Mutations in a minibinder against a Parcubacteria four-helix bundle protein

The target is a four-helix bundle protein from the Parcubacteria group, possibly one domain of a longer chain. The site is a mostly helical surface of mixed hydrophobic and charged residues, met by a 78-residue minibinder. All structures and effects reported here come from computation, not measurement.

Target sequence: MKILRFEDLNIWKESLVITKEIYDFTARPYFAKDFDLRSQLRRSVISISPNIVEGFEKRNNNEFVRFLRIAKGSAGEARNQLYIALTVGYITQADFDRADNKL

Starting binder sequence: MIERLDRIEGFFQRVADLLEANAGREPSFEEILEAVDPPPPEDQSPEYKRELSEGIDLYLYIRRGLTPEEVERYRARQ

Predicted structure:
């Protein structure tokens, strides 16, 4: 398969889907009112895609890795914040494990 | 969610591992992408397609500041 544009990247698509999922979860009643955790989680997850894009646009292995490490940091922050949301009861274990998230 | 994050983090690790394994022969940028970027298992499902479409709209609103009307024009050109 030819990958000519960042929109062709499956990983870019995955980063947008996870962003949508997190925005939906953080809009749930009790979660939406915890402005600090919601803001931190949303900020972390929306940073994944632009770093993938910037790394891709450099068309260079070293630059790609550099930006991917930034994206990985953002994904790790989002993962930690999801553990926090689970711990305080804003999401269920099923939500956390990623069943189909139809709200 | 965590499974999708696991796949995303796995992608980052696969890129790093591939470059380390090929230190004697640097793969091209295109070779890396073809090797590490498989579609998710559910990529043809209606639910995945809907979530992706909604994620693209969210991306356009947040990162580009587009109005709903501008989003519709953008999507119509695709």
């Amino acid at each position: 398969m030819k990958i000519l544009r960042f929109e062709d990247l499956n990983i870019w698509k995955e980063s947008l889907v996870i962003t949508k999922e997190i925005y939906d979860f953080t809009a749930r009643p009790y979660f939406a009112k915890d402005f600090d955790l919601r803001s931190q989680l949303r900020r972390s997850v929306i940073s994944i895609s632009p770093n993938i894009v910037e790394g891709f646009e450099k068309r260079n292995n070293n630059e790609f890795v550099r930006f991917l490490r930034i994206a990985k940091g953002s994904a790790g922050e989002a993962r930690n914040q999801l553990y926090i949301a689970l711990t305080v009861g804003y999401i269920t274990q099923a939500d956390f494990d990623r069943a189909d998230n139809k709200l | 969610m965590i499974e999708r994050l696991d796949r995303i983090e796995g992608f980052f690790q696969r890129v790093a591992d591939l470059l380390e394994a090929n230190a004697g022969r640097e793969p091209s940028f295109e070779e890396i992408l073809e090797a590490v970027d498989p579609p998710p298992p559910e990529d043809q499902s209606p639910e995945y397609k809907r979530e992706l479409s909604e994620g693209i709209d969210l991306y356009l609103y947040i990162r580009r500041g587009l109005t709903p009307e501008e989003v519709e024009r953008y999507r119509a050109r695709q």

Each trial mutates the working design, the best binder so far. Residues belong to the binder unless identified as the target's.

Trial 1. The mutations are Glu9 to Leu, Glu51 to Arg and Gly55 to Arg. Glu9 touches target Ala75 and pairs with Arg79, Glu51 rests on target Val17 near Glu21, and Gly55 grazes target Leu16 and Lys20. Modeling suggests that the set loosens binding. No reliable pose emerges to explain why, and the starting design stays.

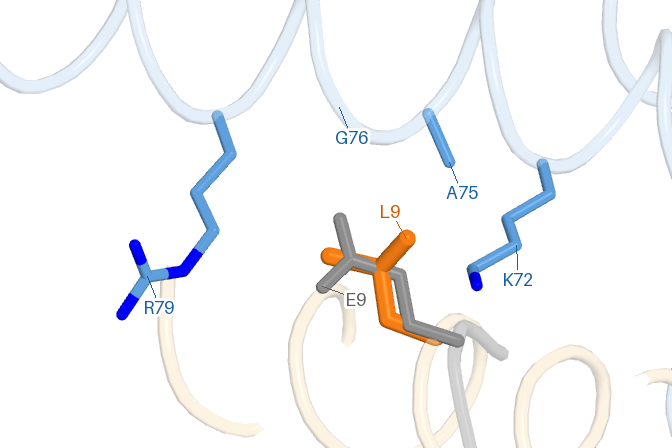
Glu9 to Leu beside target Lys72, Ala75, Gly76 and Arg79, with the old side chain gray, the new one orange and target residues blue. The close-ups each come from a single predicted structure, whose polar contacts are dashed; the text goes by what most predictions agree on, which may be fewer bonds.

Trial 2. Glu9 to Tyr alone replaces the same salt bridge to target Arg79. It is expected to improve binding and is carried forward. Tyr9 lies against target Lys72, Ala75, Gly76 and Arg79. The small alanine and glycine probably leave a flat patch that a ring covers well, outweighing the lost charge pair.

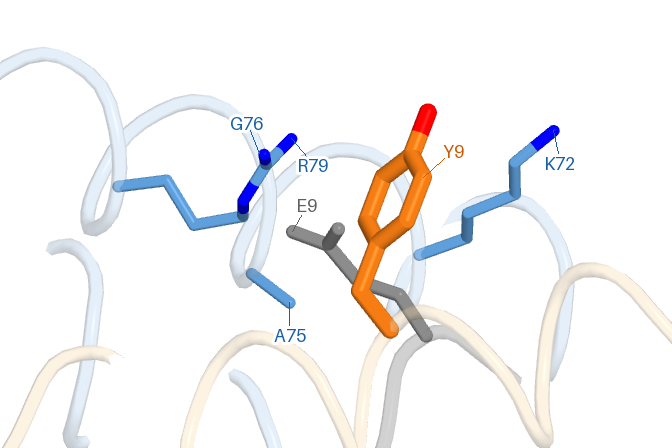
Glu9 to Tyr, with target Lys72, Ala75, Gly76 and Arg79.

Trial 3. Tyr9 to Asp comes with Pro41 to Ser and Leu58 to Ala. Tyr9 covers that patch, Pro41 skims target Glu14, and Leu58 meets target Thr19 and Tyr23. Predictions place the variant far below the working design. Asp9 pairs with target Lys72, but its packing goes, and Ala58 makes no lasting contact. Both losses of surface may contribute.

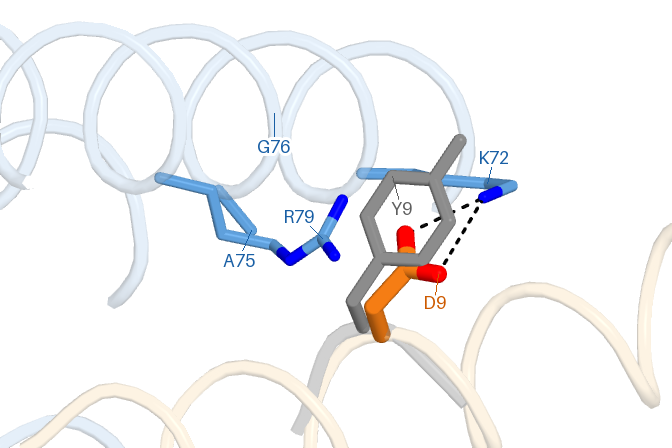
Tyr9 to Asp, with target Lys72, Ala75, Gly76 and Arg79.

Trial 4. This trial combines Asp6 to Asn, Ala16 to Asp and Pro27 to Val. Asp6 pairs with target Arg79, Ala16 has no stable partner, and the Pro27 backbone hydrogen-bonds to target Asn61. Predicted binding is improved, and all three are kept. Asn6 hydrogen-bonds to target Arg79, Val27 retains the backbone bond, and Asp16 bridges target Arg69 and Lys72. An acid between these bases plausibly helps, though it is not tested alone.

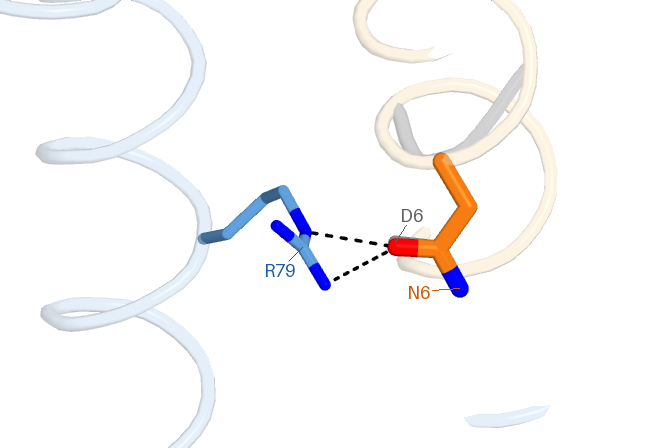
Asp6 to Asn, with target Arg79.

Trial 5. The mutations are Arg4 to Asp, Leu33 to Met and Glu47 to His. Arg4 pairs with target Glu14 and Glu21, Leu33 nestles among target Ile3, Leu9, Phe56 and Phe64, and Glu47 brushes target Lys102. Given these mutations, the binder is predicted to bind far worse. Its pose is uncertain, but placing an acid between two target glutamates is a plausible cause.

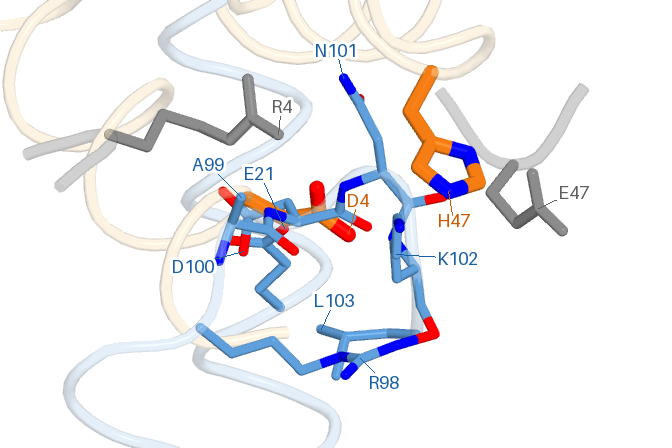
Arg4 to Asp and Glu47 to His, overlaid on the earlier pose, with target Glu21 and Arg98 through Leu103.

Trial 6. Asp43 to Leu accompanies Tyr48 to Phe and Tyr59 to His. Asp43 has no regular partner, Tyr48 hydrogen-bonds to target Glu14, and Tyr59 lies on target Trp12 and Leu16. The model suggests much looser binding and gives no dependable pose. Removing the Tyr48 hydroxyl and shrinking the Tyr59 ring could each matter.

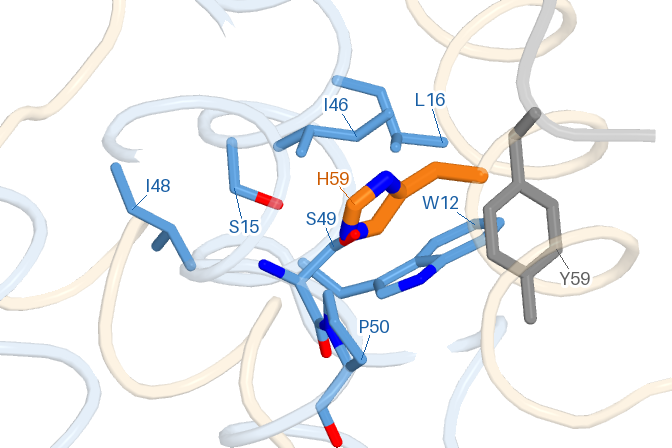
Tyr59 to His, overlaid on the earlier pose, with target Trp12, Leu16 and Pro50.

Trial 7. Ile32 to Phe joins Ser45 to Asn and Ile56 to Phe. Ile32 contacts target Asn61, Phe64 and Val65, Ser45 has no consistent contact, and Ile56 just reaches target Trp12 and Leu16. The set is expected to weaken binding greatly. Phe32 keeps the same partners and Phe56 packs more closely, but Glu26 loses target Asn61 and Val36 loses target Leu68. The bulkier rings may displace their neighbors.

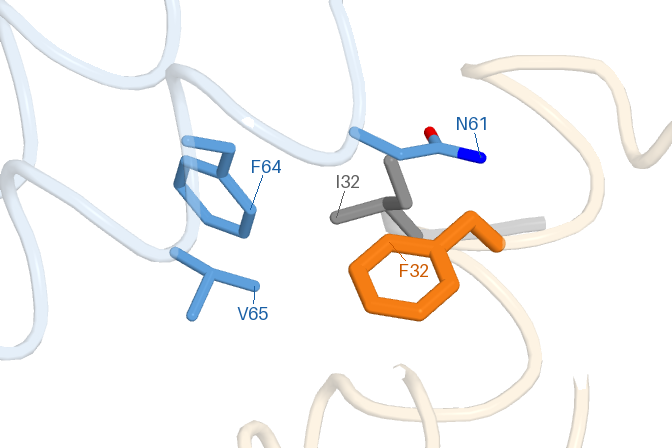
Ile32 to Phe, with the old binder overlaid on the new pose, beside target Asn61, Phe64 and Val65.

Trial 8. The mutations are Phe29 to Ile, Glu47 to Phe and Leu52 to Phe. Phe29 spans target Phe56, Arg59, Asn60, Asn61 and Phe64, Glu47 skims target Lys102, and Leu52 meets target Lys13 and Val17. The variant's computed standing is far below the working design. With no trustworthy pose, losing the broad Phe29 ring is only a suspected cause.

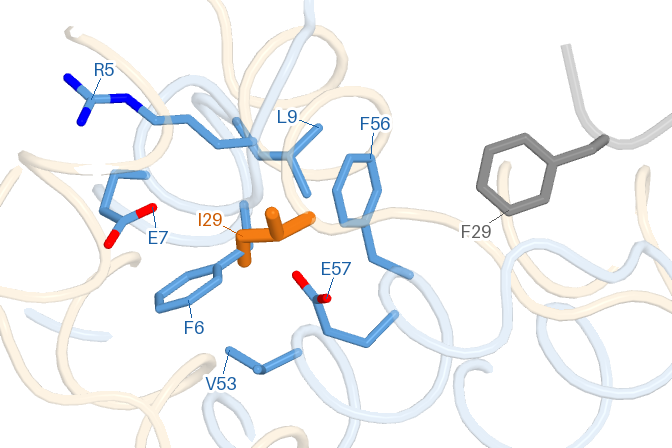
Phe29 to Ile, overlaid on the earlier pose, with target Phe6, Leu9 and Phe56.

Trial 9. Ser45 to Thr comes with Glu47 to Ser and Ile62 to Tyr. Of the old residues, only Ile62 has a firm contact, with target Ile46. Predicted binding is essentially unchanged, and the working design stays. Thr45 reaches target Asn101 while Tyr62 loses its hold, so these changes may offset each other or matter little.

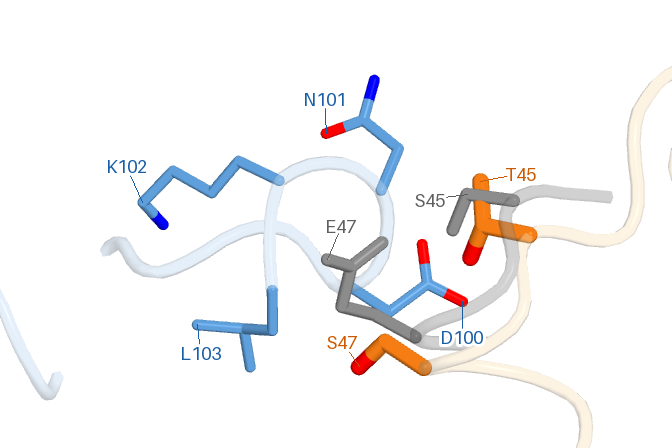
Glu47 to Ser and Ser45 to Thr, with target Asp100 through Leu103.

Trial 10. This trial combines Glu3 to Ser, Arg7 to Ile and Leu19 to Ile. Glu3 grazes target Asp97 and Ala99, Arg7 grazes target Glu14, and Leu19 rests on target Val65. With these changes the binder is expected to bind about the same, so none is kept. Ile19 preserves its contact, while Ser3 and Ile7 meet target Ala99 and Leu103, respectively. Contacts with this end of the target seem to add little.

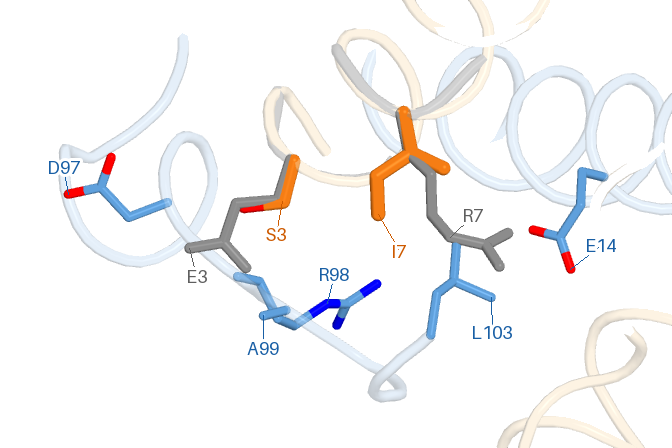
Glu3 to Ser and Arg7 to Ile, with target Glu14, Ala99 and Leu103.

Trial 11. The mutations are Met1 to Leu, Leu19 to Arg and Glu47 to Tyr. Met1 sits among target Ile18, Glu21, Phe25, Leu82 and Asp95, Leu19 touches target Val65, and Glu47 brushes target Lys102. Modeling suggests much looser binding, with no reliable pose. Branching at position 1 or charge against the target valine could be responsible.

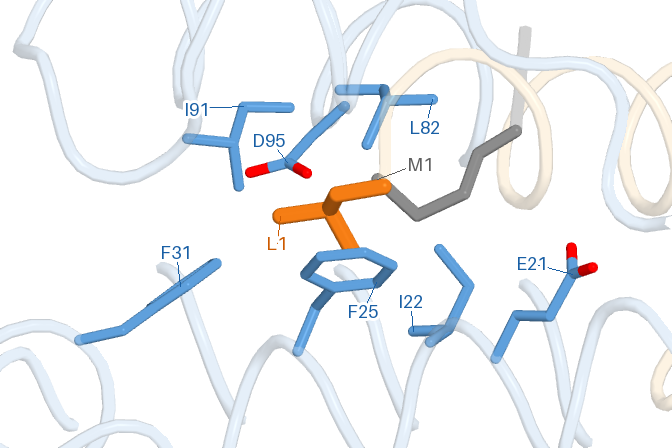
Met1 to Leu, overlaid on the earlier pose, with target Glu21, Ile22, Phe25 and Leu82.

Trial 12. Ile2 to Gln alters a residue that contacts target Arg79, Tyr83 and Phe96 and bonds to the Phe96 backbone. It is expected to leave binding much as it is, and is not adopted. Gln2 lacks the backbone bond but lies against target Leu82 and Phe96, suggesting a tolerant position.

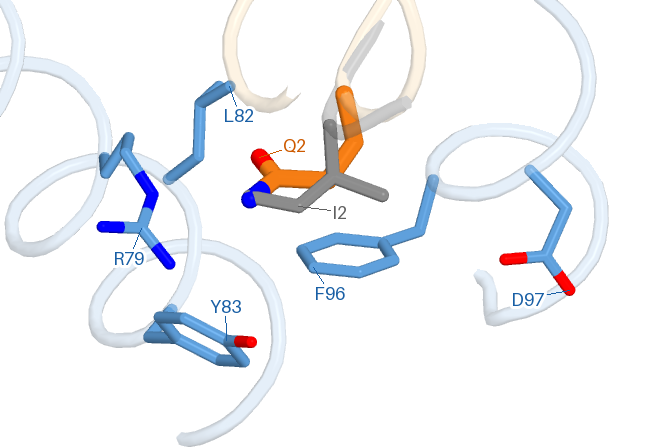
Ile2 to Gln, with target Arg79, Leu82, Tyr83 and Phe96.

Trial 13. Met1 to Phe joins Glu51 to Arg and Tyr59 to Glu. Met1 occupies the pocket by target Phe25, Glu51 lies near the like charges of target Glu21 and Asp100, and Tyr59 covers target Trp12 and Leu16. Predictions put the variant far below the working design. Phe1 still fills the pocket and Arg51 pairs with target Glu21, while Glu59 bonds to target Ser49 but leaves Trp12. Lost aromatic cover or a crowded pocket may outweigh the new polar contacts.

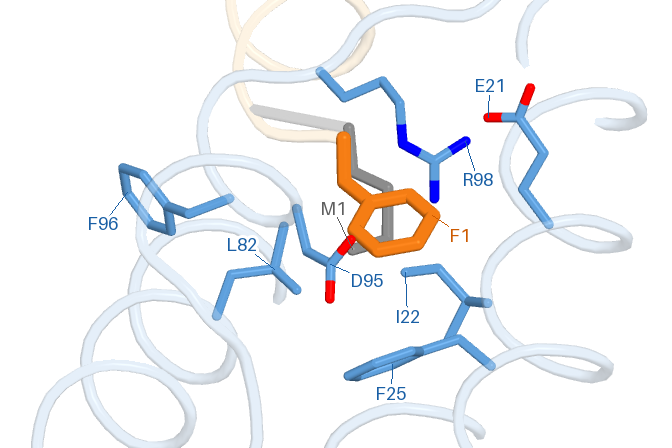
Met1 to Phe, with target Glu21, Ile22, Phe25 and Leu82.

Trial 14. The mutations are Asn6 to Ile, Asp37 to Asn and Ile56 to Leu. Asn6 hydrogen-bonds to target Arg79, Asp37 bonds to the backbone of target Asn10 and Ile11, and Ile56 lightly contacts target Trp12 and Leu16. Predicted binding is improved, and all three carry forward. Ile6 leans on target Arg79, Asn37 keeps the backbone bonds, and Leu56 settles onto target Trp12 and Leu16. Closer nonpolar packing may contribute.

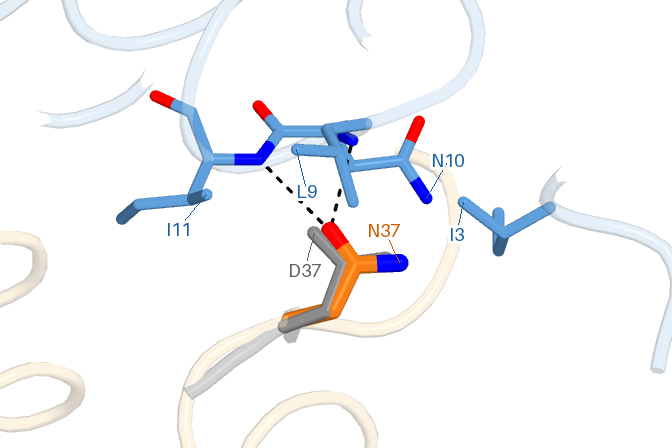
Asp37 to Asn, with target Ile3, Leu9, Asn10 and Ile11.

Trial 15. Asn37 to Asp restores the acid at the position bonded to target Asn10 and Ile11. With it, the binder is predicted to bind worse, so Asn37 stays. The local contacts persist and do not explain the result, but the comparison favors the neutral amide, perhaps because target Asp8 is nearby.

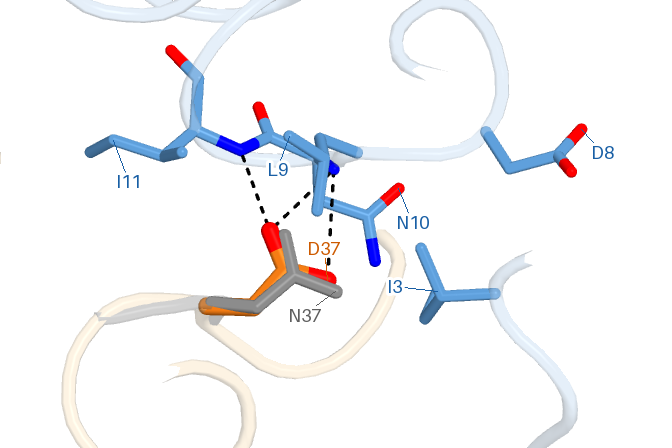
Asn37 to Asp, with target Asp8, Leu9, Asn10 and Ile11.

Trial 16. Asp43 to Leu, now alone, changes a loop residue with no lasting target contact. The modeled complex suggests looser binding, and Asp43 stays. Leu43 finds no partner either, so the contacts offer no explanation. The binder's own loop may prefer a polar residue.

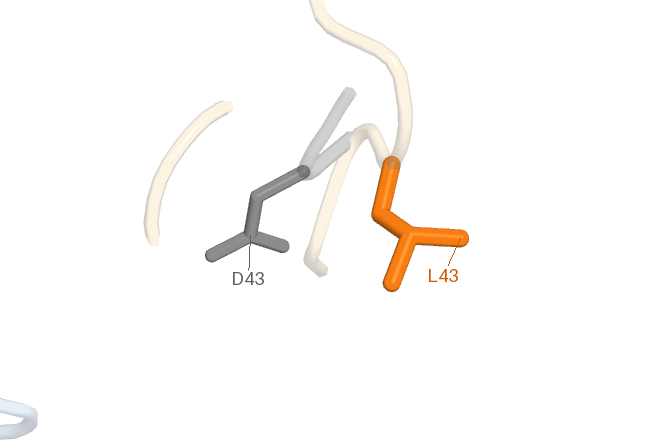
Asp43 to Leu, with no target residue close enough to draw.

Trial 17. Tyr48 to Phe, also alone, changes a residue that hydrogen-bonds to target Glu14 and touches Val17. It is expected to weaken binding and is dropped. Phe48 keeps the valine contact but cannot form the bond, which points to the hydroxyl as the useful feature.

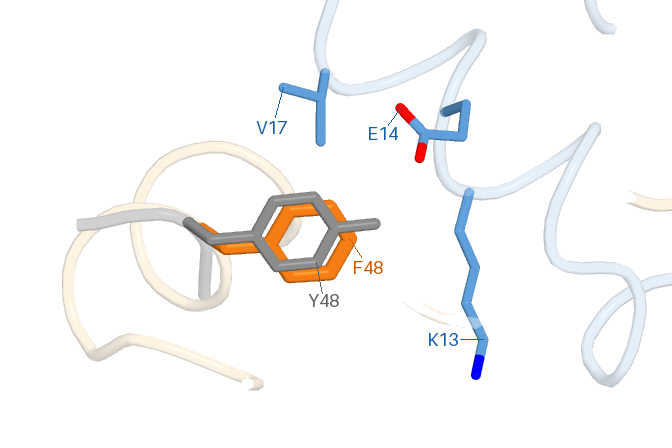
Tyr48 to Phe, with target Lys13, Glu14 and Val17.

Trial 18. Arg7 to Lys accompanies Val15 to Ala and Glu47 to Asp. Arg7 now pairs with target Glu14, Val15 skims target Val65 and Leu68, and Glu47 grazes target Lys102. The variant is predicted to be about level with the working design and is not kept. Lys7 loses the salt bridge and the other replacements make little or no contact, suggesting that these positions are secondary.

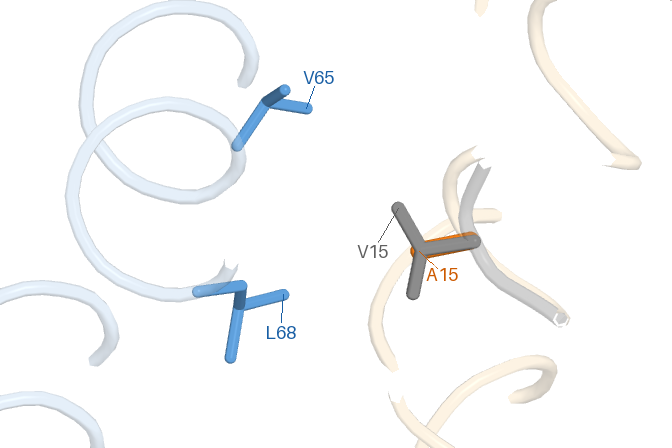
Val15 to Ala, with target Val65 and Leu68.

Trial 19. Pro38 to Glu replaces a loop residue that rests on target Asn10 and Ile11 and bonds to Asn10 through its backbone. Predicted binding is impaired, and Pro38 stays. Glu38 only brushes target Asn10, so proline's rigid ring probably holds this loop against the target.

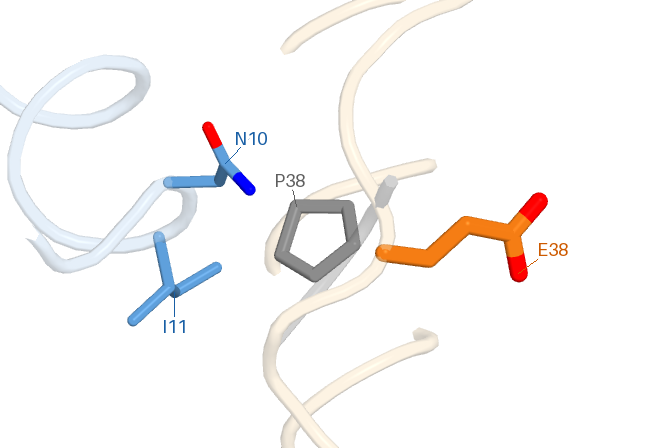
Pro38 to Glu, with target Asn10 and Ile11.

The best design is that of trial 14, carrying Ile6, Tyr9, Asp16, Val27, Asn37 and Leu56. Its interface is modeled with confidence, and it is predicted to bind far better than the starting design.

Final binder sequence: MIERLIRIYGFFQRVDDLLEANAGREVSFEEILEAVNPPPPEDQSPEYKRELSEGLDLYLYIRRGLTPEEVERYRARQ

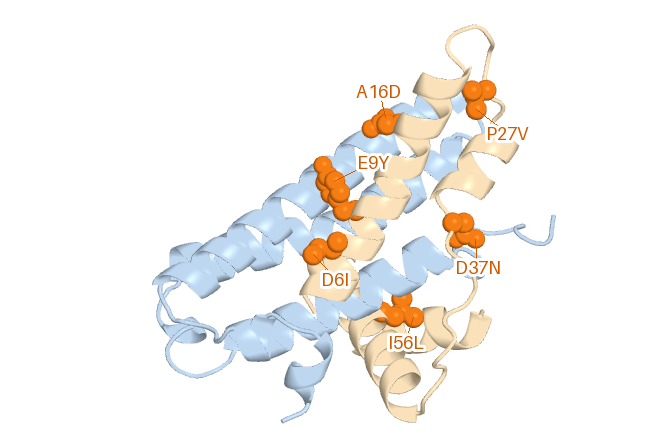
The final complex, with the target pale blue, the binder pale orange and side chains that differ from the start as orange spheres.

On single-mutation evidence, the predictions favor an aromatic Tyr9 over target Ala75 and Gly76, a neutral Asn37 and rigid Pro38 against target Asn10 and Ile11, a Tyr48 hydroxyl for target Glu14, and Asp43 over leucine in the loop. Grouped mutations less firmly support Arg4 between target Glu14 and Glu21, Asp16 between target Arg69 and Lys72, and aliphatic residues at 6 and 56. The modeled hydrophobic contacts also rest on Met1, Leu5, Phe12, Phe29, Ile32, Leu33, Leu58 and Tyr59, while positions 2, 3, 7 and 15 appear tolerant. The predictions disfavor variants that put acid beside the target's glutamates, add bulky rings at 32 and 56 together, or give up broad packing for a new charge pair.